Side-chain swaps in a nanobody against a phosphopantetheinyl transferase

The target is the 4'-phosphopantetheinyl transferase from Chelatococcus.

Target sequence: MPPWPADGEVHVWSATLDEGDWAQAEGILGSDEVAKAAAYRFAHDGARFSRARILRRLVLARYLGCAAGDIAFGETGIRRPCLADREGARVQGLDFNTSRSADMALIAVASGMRVGIDIEVARVMDDIDEIARQHFHVNEWLAIAGERAPAAKQNVFLRCWTRKEALTKAMGVGLHLPLHAFFVGTEPEAAPFRAFFDVDPSGQPGWWLTDLSVPPAYAALASDGVPKRLHLWRMRL

Starting nanobody, numbered sequentially along the chain: DVQLQASGGGSVQAGGSLRLSCVASQNVDSFGQLGWYRQVPGSQRERVALIFGDIILYAGSVEGRFTISRDNAKNSIYLQMNNLKPEDSAVYYCRATDLGEYWGQGTQVTVSS

This is the structural model for those sequences.
């Protein structure tokens, strides 16, 4: 069993959803999760949805010391699920966030910090320059526009995008925070670093970014404190 | 193989409204980008609206008049077109991308003066 996350510690779990034996764990899903999986028109998409929800339950059960099927979930903001008690109130003490792209899934778990996580497998993308010009911070857009090679341009774009998505998920703000209102850097970073907000020069919103190395995918972790230690584990079923 | 089927076109007087629909043969939340494009004969296809995550782009000529949306439960994307003008007359195509790109068959919109 993983130890409870220490102060300043973040645990990141990964899985490849198209691999492993998930059938015996399907019984842990709640009725709403079963219904959502069944609502997918194609079985493959429903299977990836189910497996991501199984993963979430199995990972969190290891910390909570309860049956995975007994975990209740609620929501604490836009696209920000949380742990809930039987009455729907938010359970304190542990925070988590998840992201899925193609067959890859990530889950971040922390205690005493809010976390957000995002993963993006590269795909066909049009209008990268126009998206960045209209929606990203000016310094991000200028770095993206300055890349002449299409692959390098997409690399910078997806680095910024995953960082921005991780951050907004950690904050729970969705579309209420314009993406151009903050700067997430354009270069790879080996260490955690602060996001910068143009309209808050006090510089201490407490939001930090950490790149996660999962080539060829892009992934980032956001937290409302400096992650002093990062643990990465794979879940295999 | 991914298929997109566009519908909802028709004839309308200037100032009118139409709603286009596009039904995908797979879940629309599995795509990287979703969009609507239009083409007048003899011209290049132009982007009308595009969804990437929560980001939406509109062509300047339609901003404030057109709204793109999606419904994951129905595997559909929509284009609500309000205050239509004769210059909006075109064949409208939906588009989706993942590792490749996919196009709908098109639906004709005709706006009369």

Every structure and every effect on binding described here is computed, not measured.

Q: The binder's Gly32, in CDR1, only grazes target Arg123. Do you think G32F pushes predicted affinity up or down?

A: Up, by a lot, and this mutant becomes the running best. Phe32 rests against target Arg123 and Met125, probably covering surface that glycine leaves bare. Binder Asn27 also gains a hydrogen bond to target Asp45.

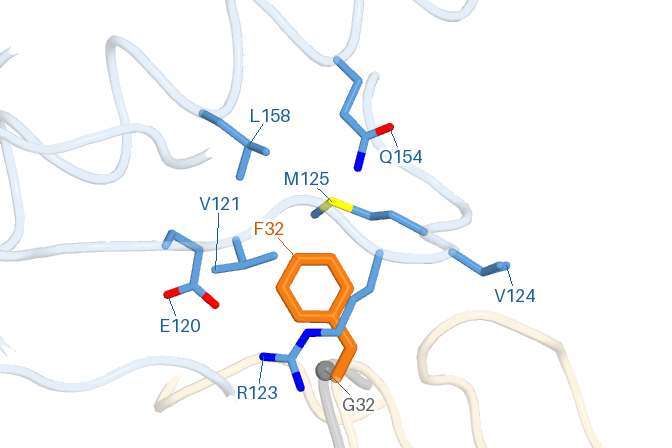
G32F near target Arg123 and Met125, with the old side chain gray, the new one orange and target residues blue. Dashes in these pictures mark polar contacts in a single prediction; the text follows the consensus of the predictions, so the two can differ.

Q: In CDR2, binder Leu57 lies against target Glu130 and Ile131. Does the L57S mutant gain or lose affinity?

A: It is predicted to lose a great deal. Serine hydrogen-bonds to target Gln134, but that apparently cannot replace leucine's packing.

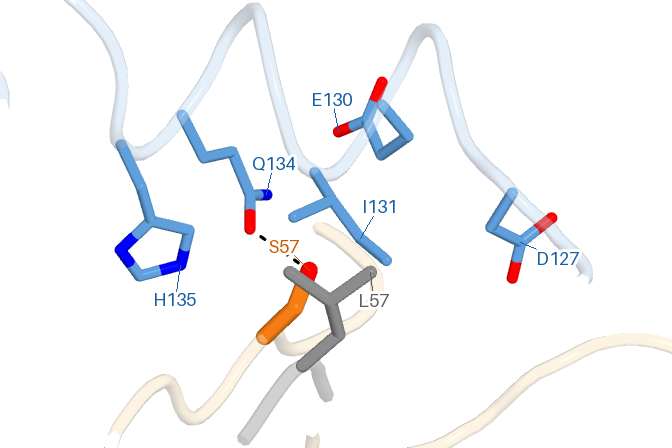
L57S beside target Glu130, Ile131 and Gln134.

Q: Binder Phe32 touches target Arg123 and Met125. Does F32D improve binding, or is it a liability?

A: It's a severe predicted liability, and no reliable bound arrangement emerges. A short acid presumably cannot do the ring's job, even near an arginine.

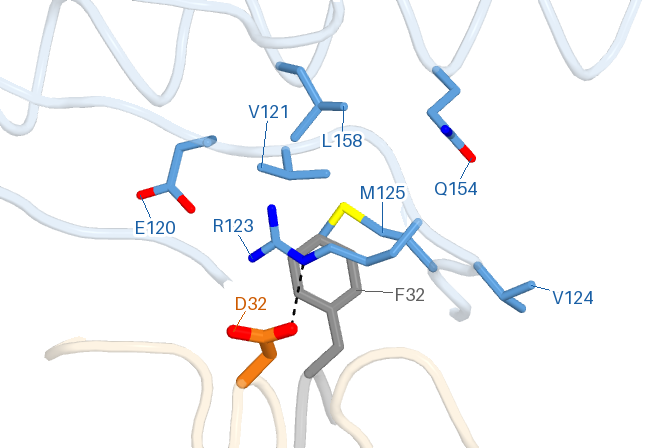
F32D near target Glu120, Arg123 and Met125.

Q: Binder Ile55, in CDR2, sits among target Ile131, His135 and Trp161. Can I55L be regarded as beneficial?

A: No, it is predicted to make little difference, so isoleucine stays. Leucine trades target Ile131 for Leu179, plausibly an even exchange of hydrophobic contact.

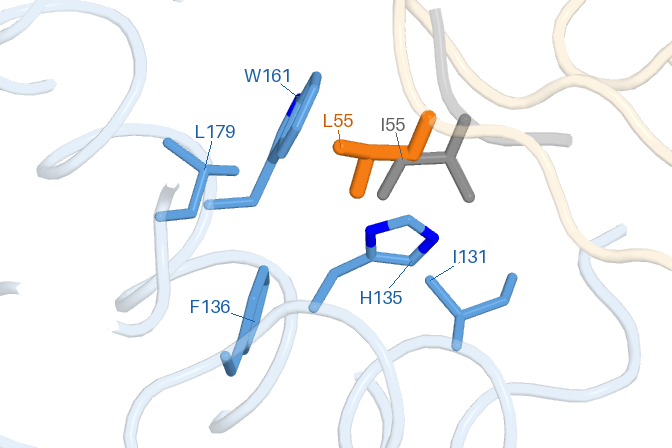
I55L among target Ile131, His135, Trp161 and Leu179.

Q: Does I55M, replacing that same isoleucine beside target Ile131, His135 and Trp161, compromise recognition?

A: Yes, modelled recognition suffers. Methionine keeps those neighbours and also reaches target Phe136 and Leu179. Its flexibility may carry a cost, as may binder contacts lost elsewhere with target Asp126 and Asp127.

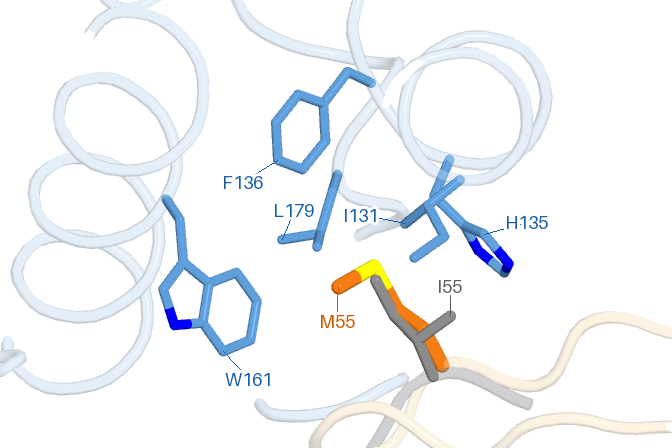
I55M among target Ile131, Phe136, Trp161 and Leu179.

Q: F32V removes the binder's ring from target Arg123 and Met125. What do you predict for complex formation?

A: It is predicted to be disfavoured. Valine touches both residues, but probably covers less of them than phenylalanine does.

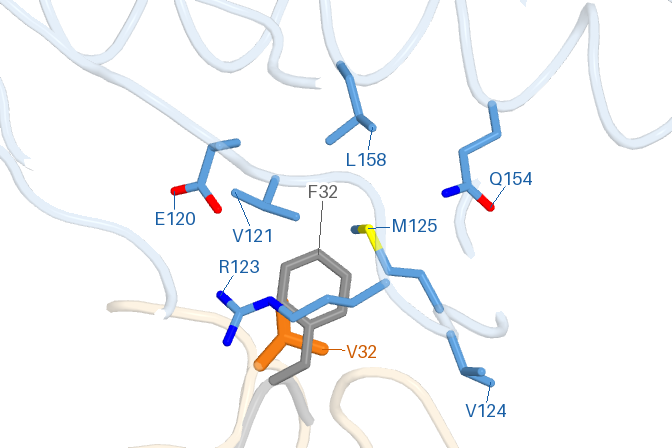
F32V near target Arg123 and Met125.

Q: Binder Asp54, in CDR2, has no consistent partner on the target. In your view, does D54Y push affinity up or down?

A: Up, in the prediction, and D54Y joins G32F in the running best. Tyrosine lies against target Trp161, Glu165 and Leu175 and hydrogen-bonds to Glu165. It likely helps by bridging a gap and removing a negative charge near that glutamate.

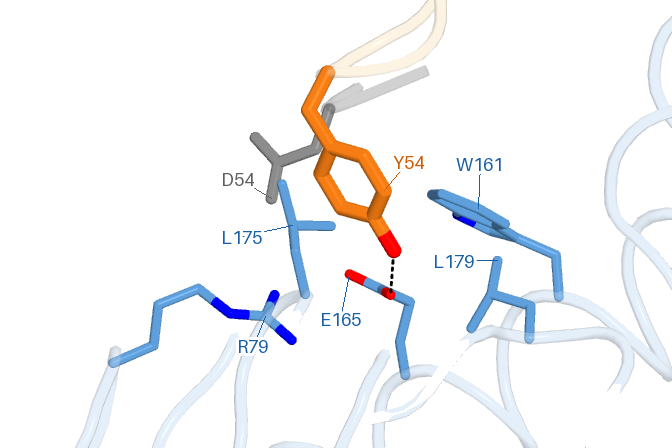
D54Y beside target Trp161, Glu165 and Leu175.

Q: With Tyr54 in place, binder Leu57 contacts target Asp127, Glu130 and Ile131. Tell me whether L57S gains or loses affinity here.

A: It loses predicted affinity. Serine forms hydrogen bonds to target Asp127 and Gln134, which again seem worth less than the larger nonpolar side chain.

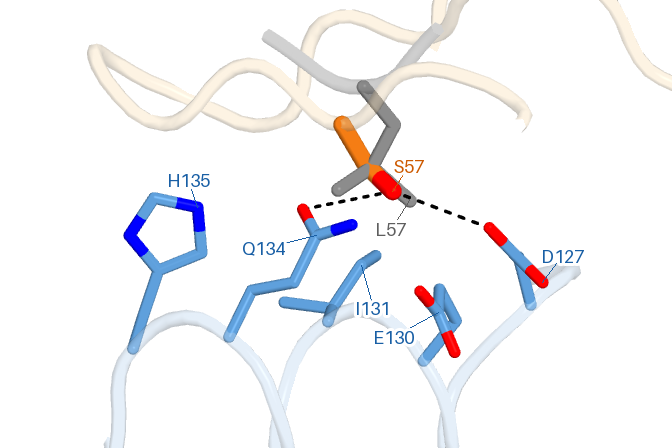
L57S beside target Asp127, Glu130 and Gln134.

Q: Binder Phe32 now spans target Arg123, Val124 and Met125. Is F32E an improvement or a liability?

A: A large liability for computed binding. Glutamate makes a salt bridge with target Arg123 but also sits near the target's negative Glu120. Repulsion and lost packing probably outweigh the bridge.

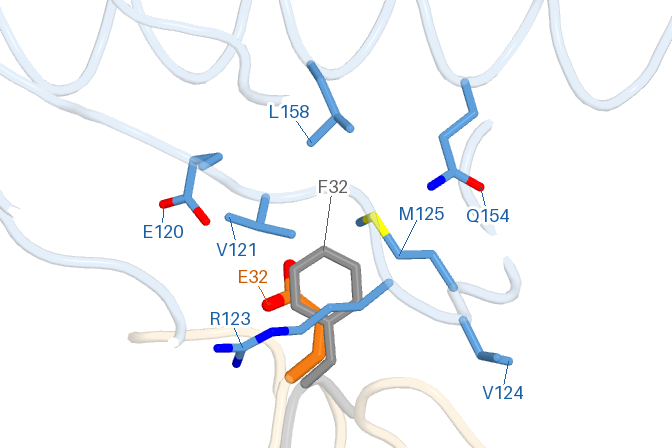
F32E near target Glu120 and Arg123.

Q: Binder Ile55 still meets target Ile131, His135 and Trp161. Would you call I55Q beneficial for engaging the target?

A: No, it is predicted to be highly detrimental, and the nanobody cannot be placed with confidence. A polar amide likely fits poorly in this largely hydrophobic patch.

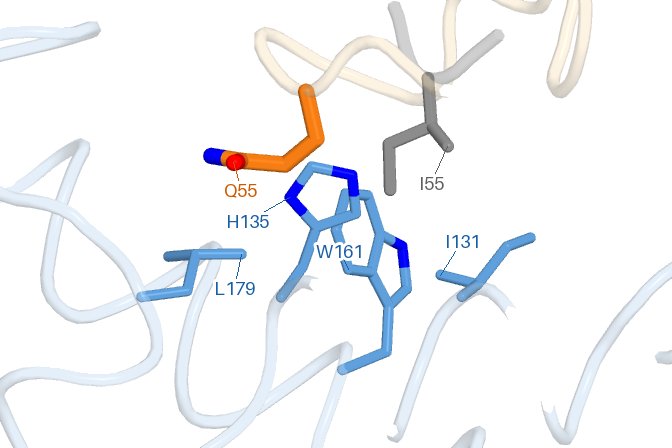
I55Q among target Ile131, His135 and Trp161.

Q: I55L replaces the same isoleucine at target Ile131, His135 and Trp161, this time with binder Tyr54 next door. Does it compromise recognition?

A: No, predicted recognition improves, and the running best now carries G32F, D54Y and I55L. Leucine keeps those contacts and adds target Leu179, which binder Tyr54 now touches too. Binder Phe32 also reaches target Leu158. The swap was neutral before, so its value appears to depend on the neighbouring tyrosine.

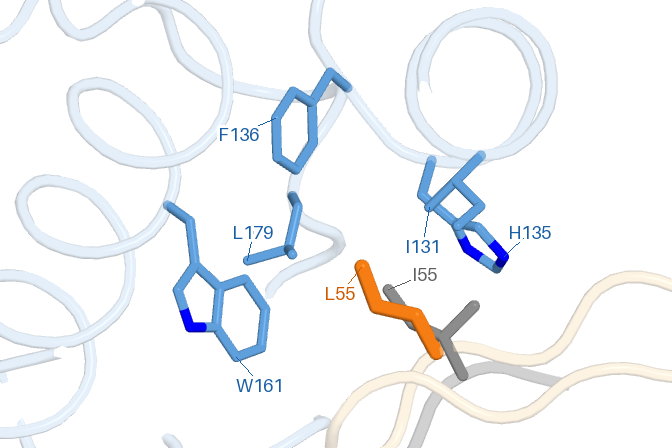
I55L among target Ile131, His135, Trp161 and Leu179.

Q: In this running best, Leu57 lies along target Asp127, Glu130 and Gln134. Does the L57S mutant gain affinity or lose it?

A: It is expected to lose affinity. Serine touches target Ile131 in place of those partners. Across all three backgrounds, it seems too small to stand in for leucine.

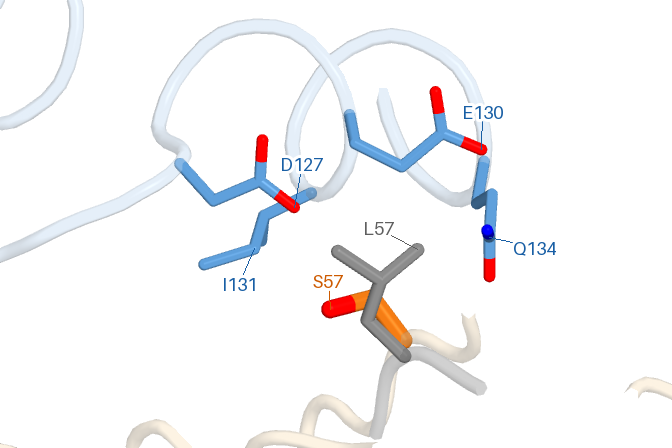
L57S beside target Asp127, Glu130, Ile131 and Gln134.

Q: Binder Tyr54 contacts target Trp161, Leu175 and Leu179 and hydrogen-bonds to Glu165. Does Y54N improve binding, or is it a liability?

A: It's a predicted liability. Asparagine retains only target Leu175. Since it is also uncharged, tyrosine's advantage probably involves its ring and reach, beyond removing the original acid.

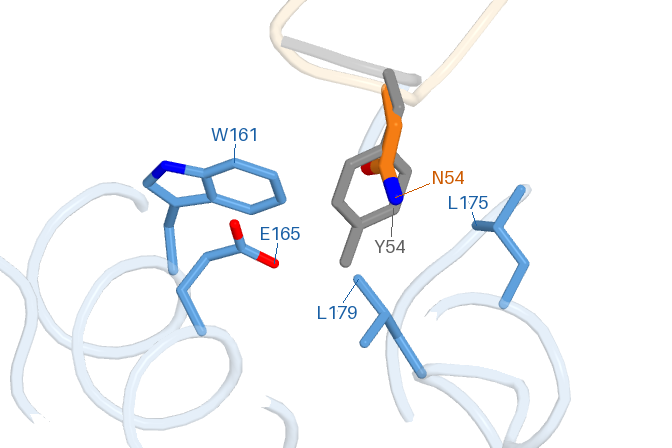
Y54N beside target Trp161, Glu165 and Leu175.

Q: Binder Phe52, in CDR2, nestles against target Met125, Phe157 and Trp161. Can F52D be regarded as beneficial?

A: No, it is strongly detrimental in the prediction, which yields no trustworthy complex. The likely cause is a charge placed where a ring met nonpolar side chains.

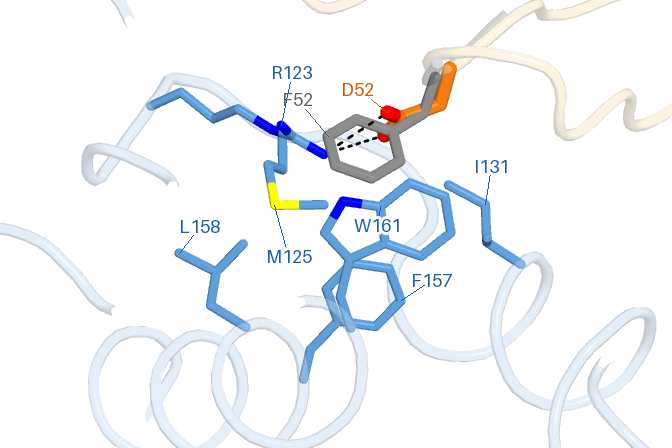
F52D near target Met125, Phe157 and Trp161.

Q: Binder Phe32 now touches target Glu120, Arg123, Val124, Met125 and Leu158. Does F32K compromise recognition?

A: Yes, predicted recognition is badly compromised. Lysine mirrors glutamate, forming a salt bridge with target Glu120 while lying against the like-charged Arg123. Either charge seems to meet a repelling neighbour here, and both give up the packing on target Met125.

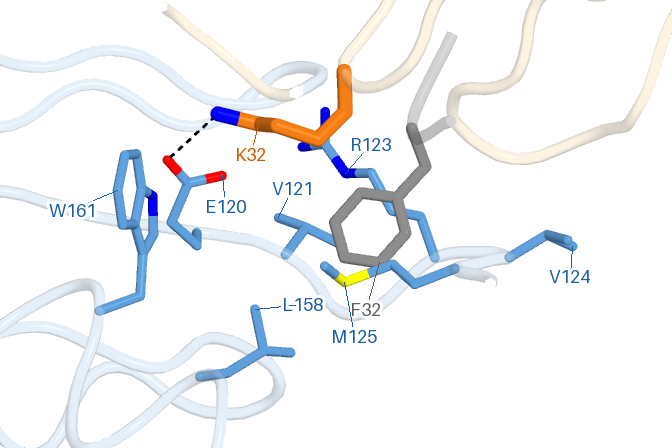
F32K near target Glu120, Arg123 and Met125.

Q: Binder Gln33, in CDR1, rests on target Met125 and Asp126 and hydrogen-bonds to the latter's backbone. What do you predict Q33N does to complex formation?

A: Complex formation is predicted to be strongly disfavoured. Asparagine merely brushes target Asp126 and Ile131. It has the same amide but is one carbon shorter, apparently too short to keep the hydrogen bond.

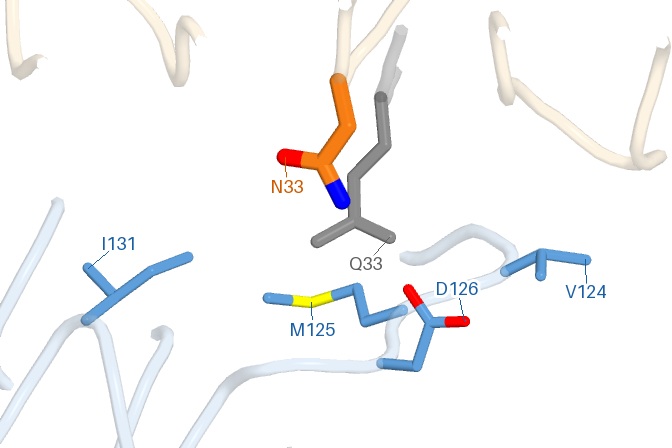
Q33N beside target Met125, Asp126 and Ile131.

The best design overall carries G32F, D54Y and I55L. It is predicted to bind far better than the starting nanobody, and its interface is modelled with confidence.

Final sequence: DVQLQASGGGSVQAGGSLRLSCVASQNVDSFFQLGWYRQVPGSQRERVALIFGYLILYAGSVEGRFTISRDNAKNSIYLQMNNLKPEDSAVYYCRATDLGEYWGQGTQVTVSS

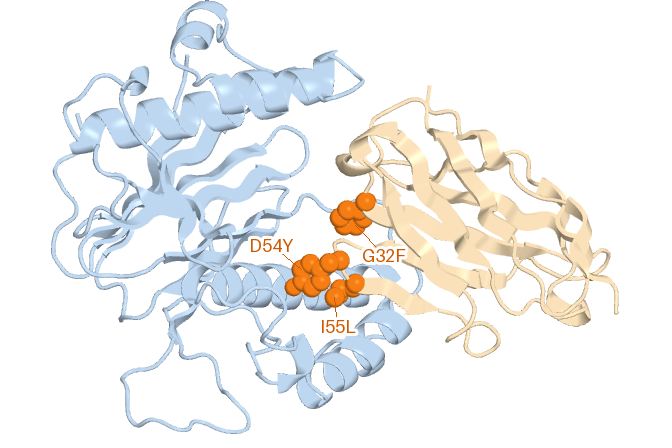
The final complex, with the target pale blue, the binder pale orange and the side chains changed from the start as orange spheres.

The predictions favour a binder that covers the target's nonpolar surface with well-fitted side chains from CDR1 and CDR2. They prefer phenylalanine at binder position 32, over target Arg123 and Met125, and at 52, against target Met125, Phe157 and Trp161. At 54 they prefer tyrosine, which packs while reaching target Glu165. Position 55 suits a branched hydrophobic residue, with leucine ahead once binder Tyr54 is present, and 57 suits leucine over serine.

Among polar contacts, the predictions favour glutamine at binder position 33, long enough to reach the backbone of target Asp126. The final model also has salt bridges from binder Arg47, Arg95 and Asp98 to target Asp127, Asp126 and Arg123 respectively, though no swap tests them.

The predictions argue against either charge at binder position 32, aspartate at 52, glutamine or methionine at 55, and smaller side chains at 32, 33, 54 and 57. In these mutants, a new hydrogen bond or salt bridge does not appear to repay the loss of good packing.